Designing a minibinder against molybdenum cofactor guanylyltransferase

The target was the molybdenum cofactor guanylyltransferase of Opacimonas viscosa. Its site lay mainly along one helix and the neighbouring loops, and the binder was a 63-residue helical protein. All structures and binding outcomes here were computed, and none was measured.

Target sequence: MMHITGVVLAGGKSQRMGQNKAYLQRFDQSMLDFTVALLTATGIDRVVINTNQPHPLHYQRIADIHPDCGPLAGIHAAMHTYIGQTDALLCMPIDMPCMQVQWLQNLLNQGKRTRRFVHVANHPLPLFVPCTDSIFMDLTERVTSAQGLGVQQFVQAHGADLITLDVDDAWTNTNTPDQWERALEKISG

Starting binder: MSNEGLSKRARDFLRHVKIVARRNPAVREYLRRRGIDLDRLSVEEFKRFRREYLRWLRENGRQ

Computed backbone of the complex, before any changes:
């Protein structure tokens, strides 16, 4: 049985909207609560929040070990914590209000079959990440040297299964208040 | 006699190697065969180790 840990990438660099994106309200839920609920609905029993904010959360929190390394810092911190206890991570950004359980389940199903990196073509997050020693030490080298810190670069070094779905709205990141409002309009129907 | 000549990031890398070695017998054997003492590497020894270890893992570390 393959164990998967869900990782919510909620780092401090998500504050472009004038507030922490984790606390933006999607209808009657915070984005943090919404994102955790999506991961839980896929059957993942361990969901952790990657954030450097030292404030109380009712979720398991994991801070970056090597800050200022972008999303790889969070992926690395989660893998460091759970290597040997989990077979893979599903890494989910906090800024996708249109995401749906079925798309996350598609990523998981493919990753469980092949044990390779999996993401949607042209969207390196959300990302299924196998927790092998080779991947862990490559990721460690990148964050300790501060070199090769792009998620796409990391994935390309190992190869990935690409899912080609018609998912344009589900994979929409929201980086501005206007983008946020438009995303909510699309899912309000 | 220690890793004090190495940068903090280099010492962090070596701590991660120890994490892997605790649970992966192939890594322990790799270190033993090459006589690597993770607590006592010069800067040049560390650079060579890092390069060779990552290469070896790519070829042998898929589990």
């Amino acid at each position: 049985m393959m164990h998967i840990t869900g990782v919510v990438l909620a780092g401090g660099k998500s504050q472009r909207m004038g507030q922490n994106k984790a606390y933006l309200q999607r209808f009657d839920q915070s984005m943090l609560d919404f994102t955790v609920a999506l991961l839980t609905a896929t059957g993942i029993d361990r969901v952790v929040i990657n954030t450097n904010q030292p404030h109380p959360l009712h979720y398991q929190r994991i801070a970056d070990i090597h800050p200022d390394c972008g999303p790889l810092a969070g992926i690395h911190a989660a893998m460091h914590t759970y290597i040997g206890q989990t077979d893979a991570l599903l890494c989910m950004p906090i800024d996708m209000p249109c995401m749906q359980v079925q798309w996350l389940q598609n990523l998981l199903n493919q990753g469980k079959r092949t044990r390779r990196f999996v993401h949607v073509a042209n969207h390196p997050l959300p990302l299924f990440v196998p927790c092998t020693d080779s991947i862990f030490m490559d990721l460690t080298e990148r964050v300790t040297s501060a070199q090769g810190l792009g998620v796409q670069q990391f994935v390309q070094a190992h190869g990935a299964d690409l899912i080609t779905l018609d998912v344009d709205d589900a994979w929409t990141n929201t980086n501005t208040p206007d983008q946020w409002e438009r995303a909510l309009e699309k899912i309000s129907g | 006699m220690s890793n004090e000549g190495l940068s903090k990031r280099a010492r962090d890398f070596l701590r991660h190697v120890k994490i892997v070695a605790r649970r992966n017998p192939a890594v322990r054997e790799y270190l033993r065969r090459r006589g690597i003492d993770l607590d006592r590497l010069s800067v040049e020894e560390f650079k060579r180790f890092r390069r060779e270890y990552l290469r070896w893992l790519r070829e042998n570390g898929r589990q």

The binder's first and third helices faced the target's Met137, which lay between the acidic Asp133 and Glu141, near Phe136, Thr140 and His80. Each step edited the parent, meaning the best design so far, and was compared with it.

Step 1 was H16I+Y53F+L57M, which seemed to raise predicted affinity. In the binder's first helix, Ile16 gave up the histidine's hydrogen bond to target His76 but still rested against His80, Phe136, Met137 and Thr140. In the third helix, Phe53 met Met137 as tyrosine had, and Met57 added a backbone hydrogen bond to Ser134. Less polar side chains may have suited the greasy surface around Met137, though no edit could be credited alone. This became the parent.

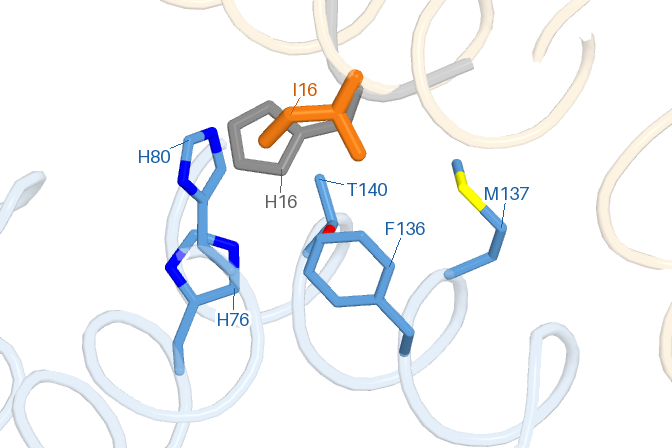
H16I beside target His76, His80, Phe136, Met137 and Thr140, with the old side chain gray, the new one orange and target residues blue. In every panel, a dashed line is a polar contact in that particular model; a bond that most other predictions lack is treated as absent in the text.

Step 2 introduced V20A+R58L, and predicted affinity fell sharply. The variant could not be placed reliably on the target. Binder Val20 had nestled against Asp133, Phe136 and Met137, while Arg58 only grazed Ser134. Shrinking the valine probably left a gap in the middle of the interface.

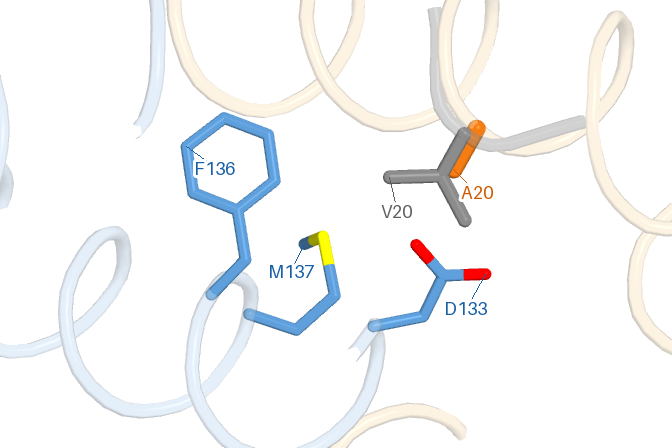
V20A laid onto the parent's pose, with target Asp133, Phe136 and Met137.

In step 3, the R23K+R58S variant's computed affinity dropped far below the parent's. Binder Arg23 had formed a salt bridge with Asp133 and leaned on Ile83 and Gly84, whereas Lys23 merely brushed Gly84. Position 58 stayed marginal. Lysine kept the charge, so arginine's reach and broad guanidinium group were probably what mattered.

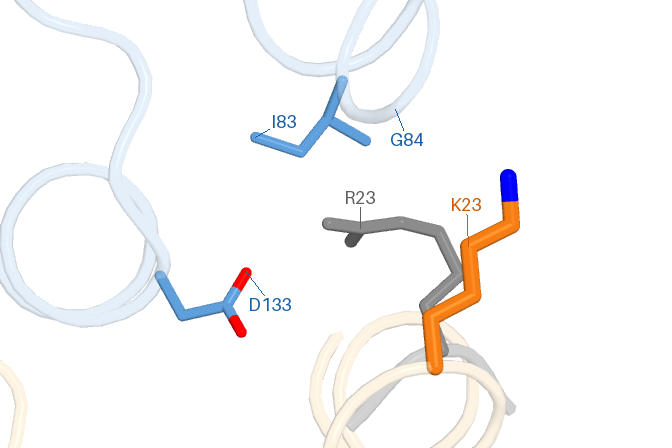
R23K with target Ile83, Gly84 and Asp133.

In step 4, D12R+R23G was flagged for a large predicted loss, with no dependable binding mode. Binder Asp12 had lain against His66, and the edit reversed its charge. Glycine removed the side chain that bridged to Asp133 and may also have loosened the first helix. Either change could have been costly.

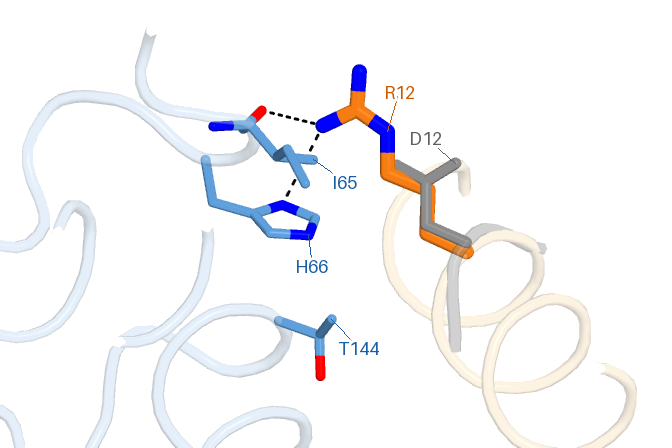
D12R with target Ile65, His66 and Thr144.

Step 5, V17M+N24H, appeared to lower predicted affinity greatly and left the pose uncertain. Binder Val17 had hardly reached Met137, while Asn24, in the loop after the first helix, had hydrogen-bonded to Asp133. Histidine may have missed that bond, or the longer methionine may have crowded its neighbours.

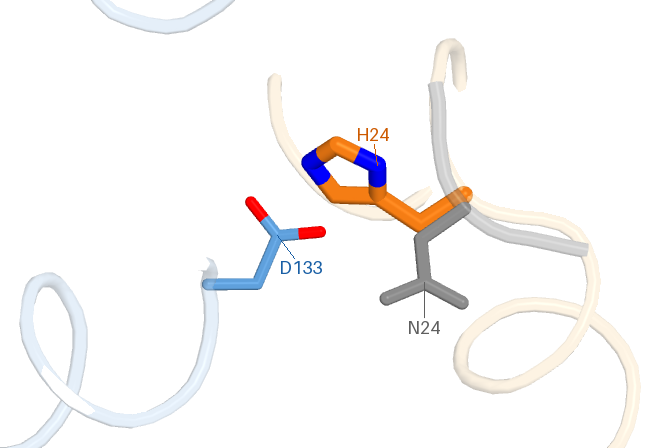
N24H laid onto the parent's pose, with target Asp133.

With I16L+Q63N introduced in step 6, modelled affinity fell steeply, and no convincing complex emerged. The binder's terminal Gln63 had only skimmed Thr132 and Asp133, so suspicion fell on position 16. Leucine branches farther from the backbone than isoleucine and may have fitted poorly against Phe136 and Thr140.

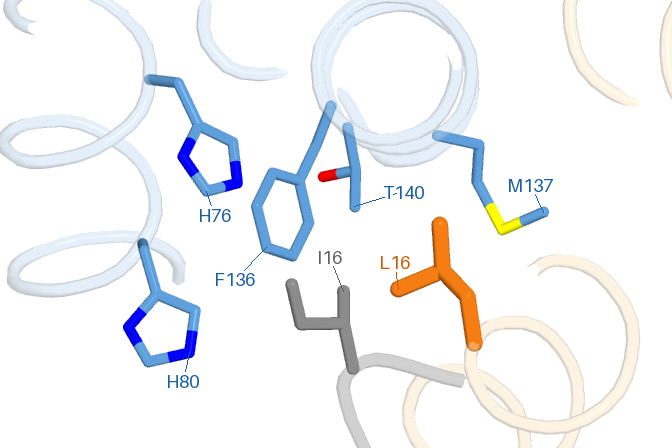
I16L with target His76, His80, Phe136, Met137 and Thr140.

In step 7, F13Y+F53M+G61H came out far below the parent in silico. Binder Tyr13 kept the phenylalanine's contacts with Met137, Thr140 and Glu141, and His61 settled against Ser134, which glycine had scarcely reached. However, Met53 made no lasting target contact, Ile16 lost Met137, and Met57 lost its bond to Ser134. Thinner cover over Met137 was one plausible cause.

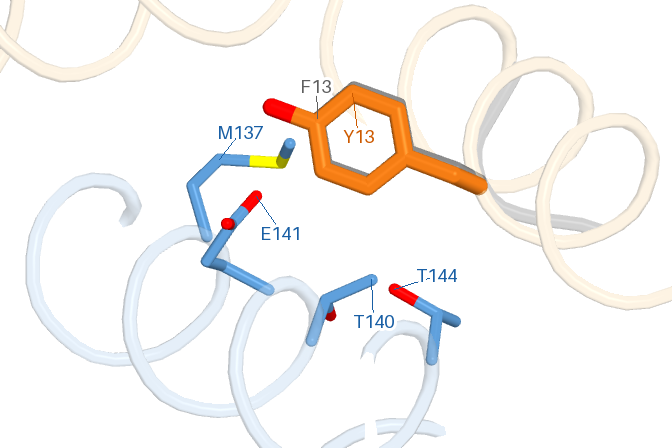
F13Y with target Met137, Thr140, Glu141 and Thr144.

In step 8, V17A+M57L was flagged for a predicted gain. Binder Ala17 remained at the edge of Met137, as valine had been. The restored Leu57 rested on Ser134 and Met137 but lacked methionine's contact with Asp133 and its backbone hydrogen bond. The contacts did not explain the gain, although alanine's preference for helices may have helped. Both edits were carried forward.

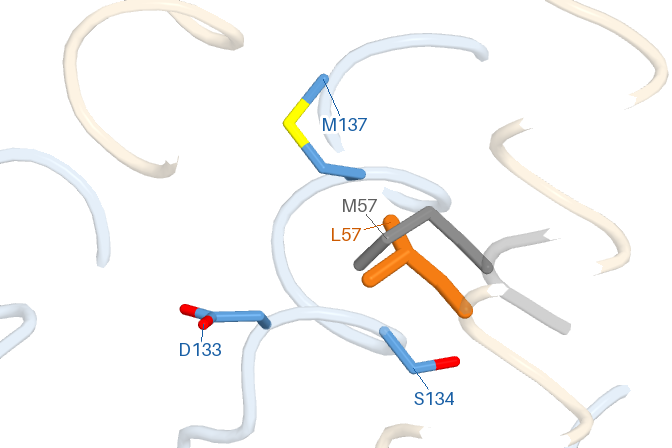
M57L with target Asp133, Ser134 and Met137.

Step 9, R23I+F53N+L54Y, seemed to leave predicted affinity much lower, with no trustworthy pose. Isoleucine could not replace the binder's salt bridge to Asp133. Asparagine put a polar group where Phe53 had covered Met137, and tyrosine added bulk where Leu54 had fitted against Met137 and Glu141. Any of these could have contributed.

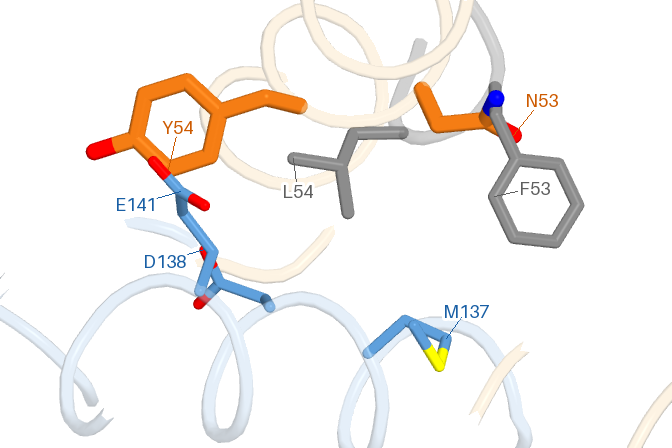
L54Y and F53N laid onto the parent's pose, with target Met137, Asp138 and Glu141.

With R50Y+G61T introduced in step 10, computed affinity plunged and the binder's placement became unreliable. Arg50, in its third helix, had paired with target Glu141, a salt bridge that tyrosine cannot make. Threonine may also have constrained the loop where Gly61 passed close to Thr132 and Ser134.

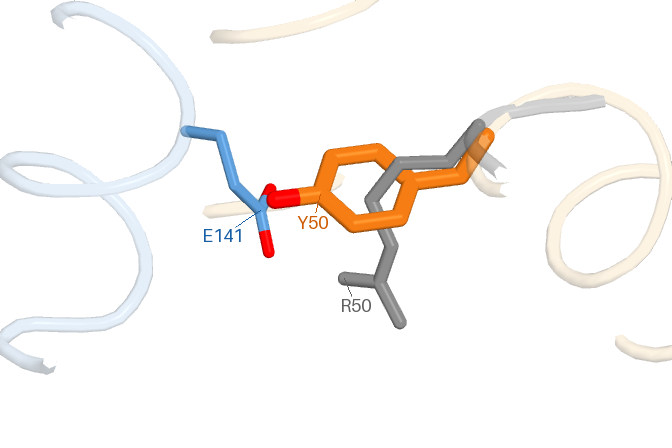
R50Y laid onto the parent's pose, with target Glu141.

In step 11, the I16A+K47E variant's predicted affinity improved over the parent's. Binder Ala16 no longer reached His80 but still met Phe136, Met137 and Thr140. Position 47, in the third helix, had no persistent target contact before or after. A methyl group may have let the first helix sit more comfortably, though an indirect effect of the charge reversal was also possible. This became the parent.

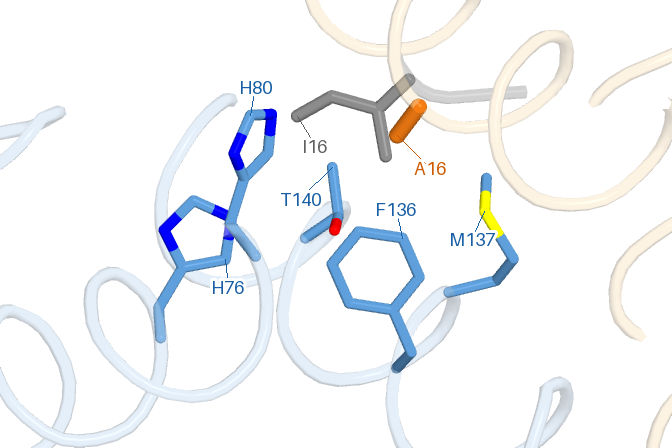
I16A with target His76, His80, Phe136, Met137 and Thr140.

In step 12, R9E+V20I was predicted to leave affinity about where it was. Binder Glu9 still touched Thr144 but lost arginine's hydrogen bond to its backbone, while Ile20 kept all of valine's partners. Elsewhere, Asp12 gained a hydrogen bond to His66 and Arg23 slipped off Ile83. The edits were either tolerated or offset each other, and the parent was retained.

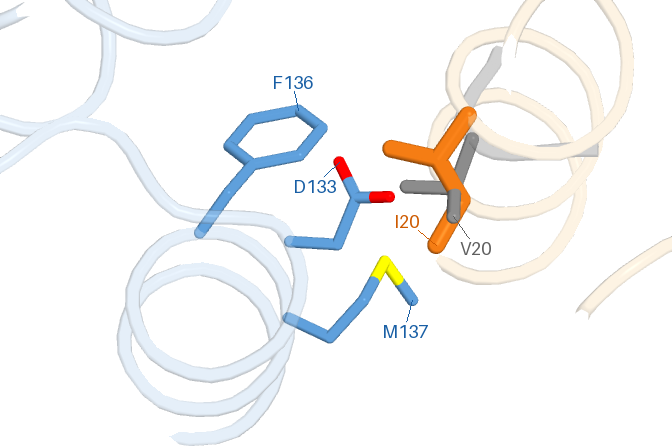
V20I with target Asp133, Phe136 and Met137.

Step 13, E4R+A16Q, appeared to reduce predicted affinity severely. Binder position 4, in the opening loop, stayed clear of the target, but the pose shifted and Gln16 landed on Leu184, away from its former partners. Arg9 lost its bond to Thr144, Ile19 left His80, and Arg23 left Ile83. The long, polar glutamine probably did not fit the original spot.

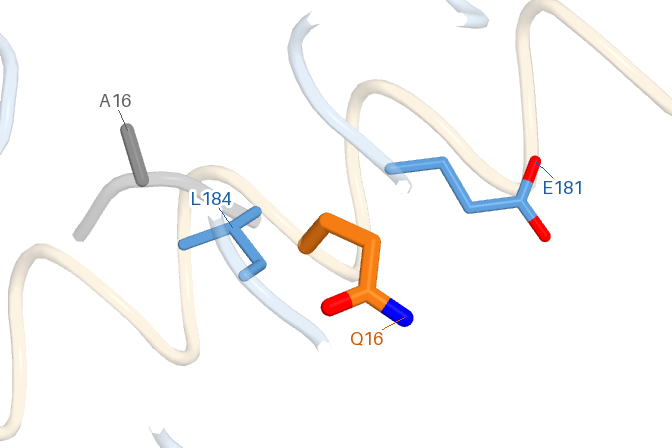
A16Q with target Glu181 and Leu184, the old binder laid onto the new pose.

With R9N+A16Y+L57K introduced in step 14, modelled affinity fell heavily, and no reliable pose was found. Asparagine was probably too short for binder Arg9's bond to Thr144. Tyrosine put a large ring where alanine had sufficed against Phe136, and lysine brought charge to Leu57's place beside Met137. Their effects could not be separated.

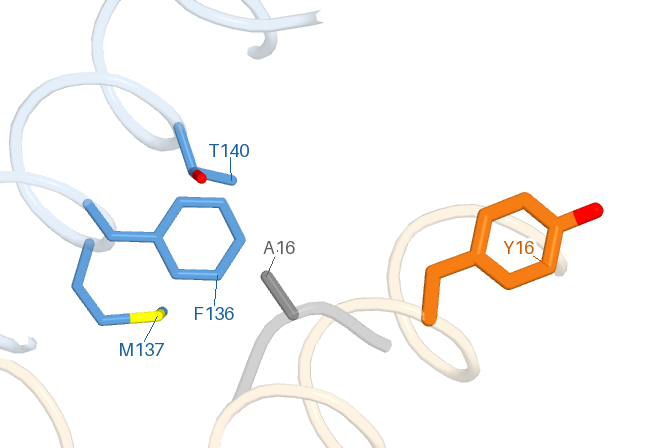
A16Y laid onto the parent's pose, with target Phe136, Met137 and Thr140.

In step 15, F13L+R50A+L57D fell far short of the parent in silico, and its placement was uncertain. The binder lost the Phe13 ring that had lain over Met137 and Glu141, along with the arginine that paired with Glu141. Aspartate replaced Leu57 on a face already acidic, so weaker packing and repulsion may both have contributed.

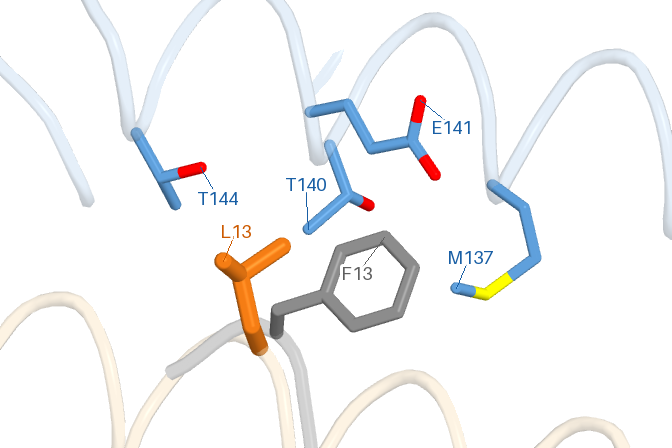
F13L with target Met137, Thr140, Glu141 and Thr144.

The best design came from step 11 and differed from the start by H16A+V17A+K47E+Y53F. It was predicted to bind far better, with a confidently modelled interface.

Final binder: MSNEGLSKRARDFLRAAKIVARRNPAVREYLRRRGIDLDRLSVEEFERFRREFLRWLRENGRQ

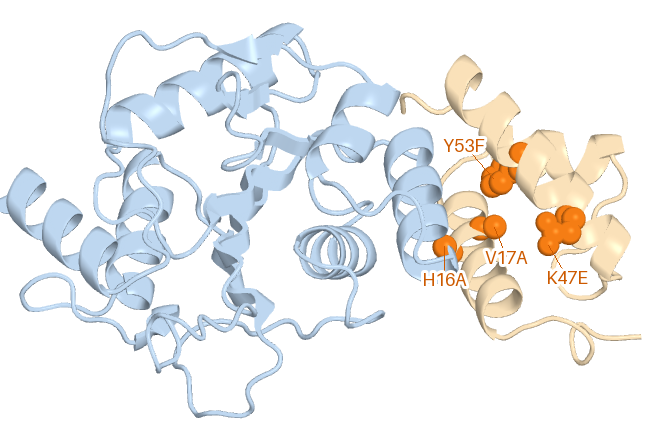
The final complex, with the target pale blue, the binder pale orange and side chains that differ from the start as orange spheres.

Overall, the predictions favored a hydrophobic cover over target Met137, supplied by binder Phe13, Val20, Phe53, Leu54 and Leu57, with Ile19 against His80. Position 20 appeared to need valine or isoleucine. Position 16 fared best as alanine, with isoleucine also workable, while variants carrying leucine, glutamine or tyrosine there did poorly.

Around that core, the predictions favored Arg23 and Arg50 paired with target Asp133 and Glu141, Asn24 hydrogen-bonded to Asp133, and Gly61 bonding through its backbone to Asp133 and Ser134. The bond from Arg9 to Thr144 looked more dispensable. They argued against replacing either salt-bridging arginine, crowding position 16, or putting polar or charged side chains at 53 and 57. Because every step combined edits, these preferences remained inferences.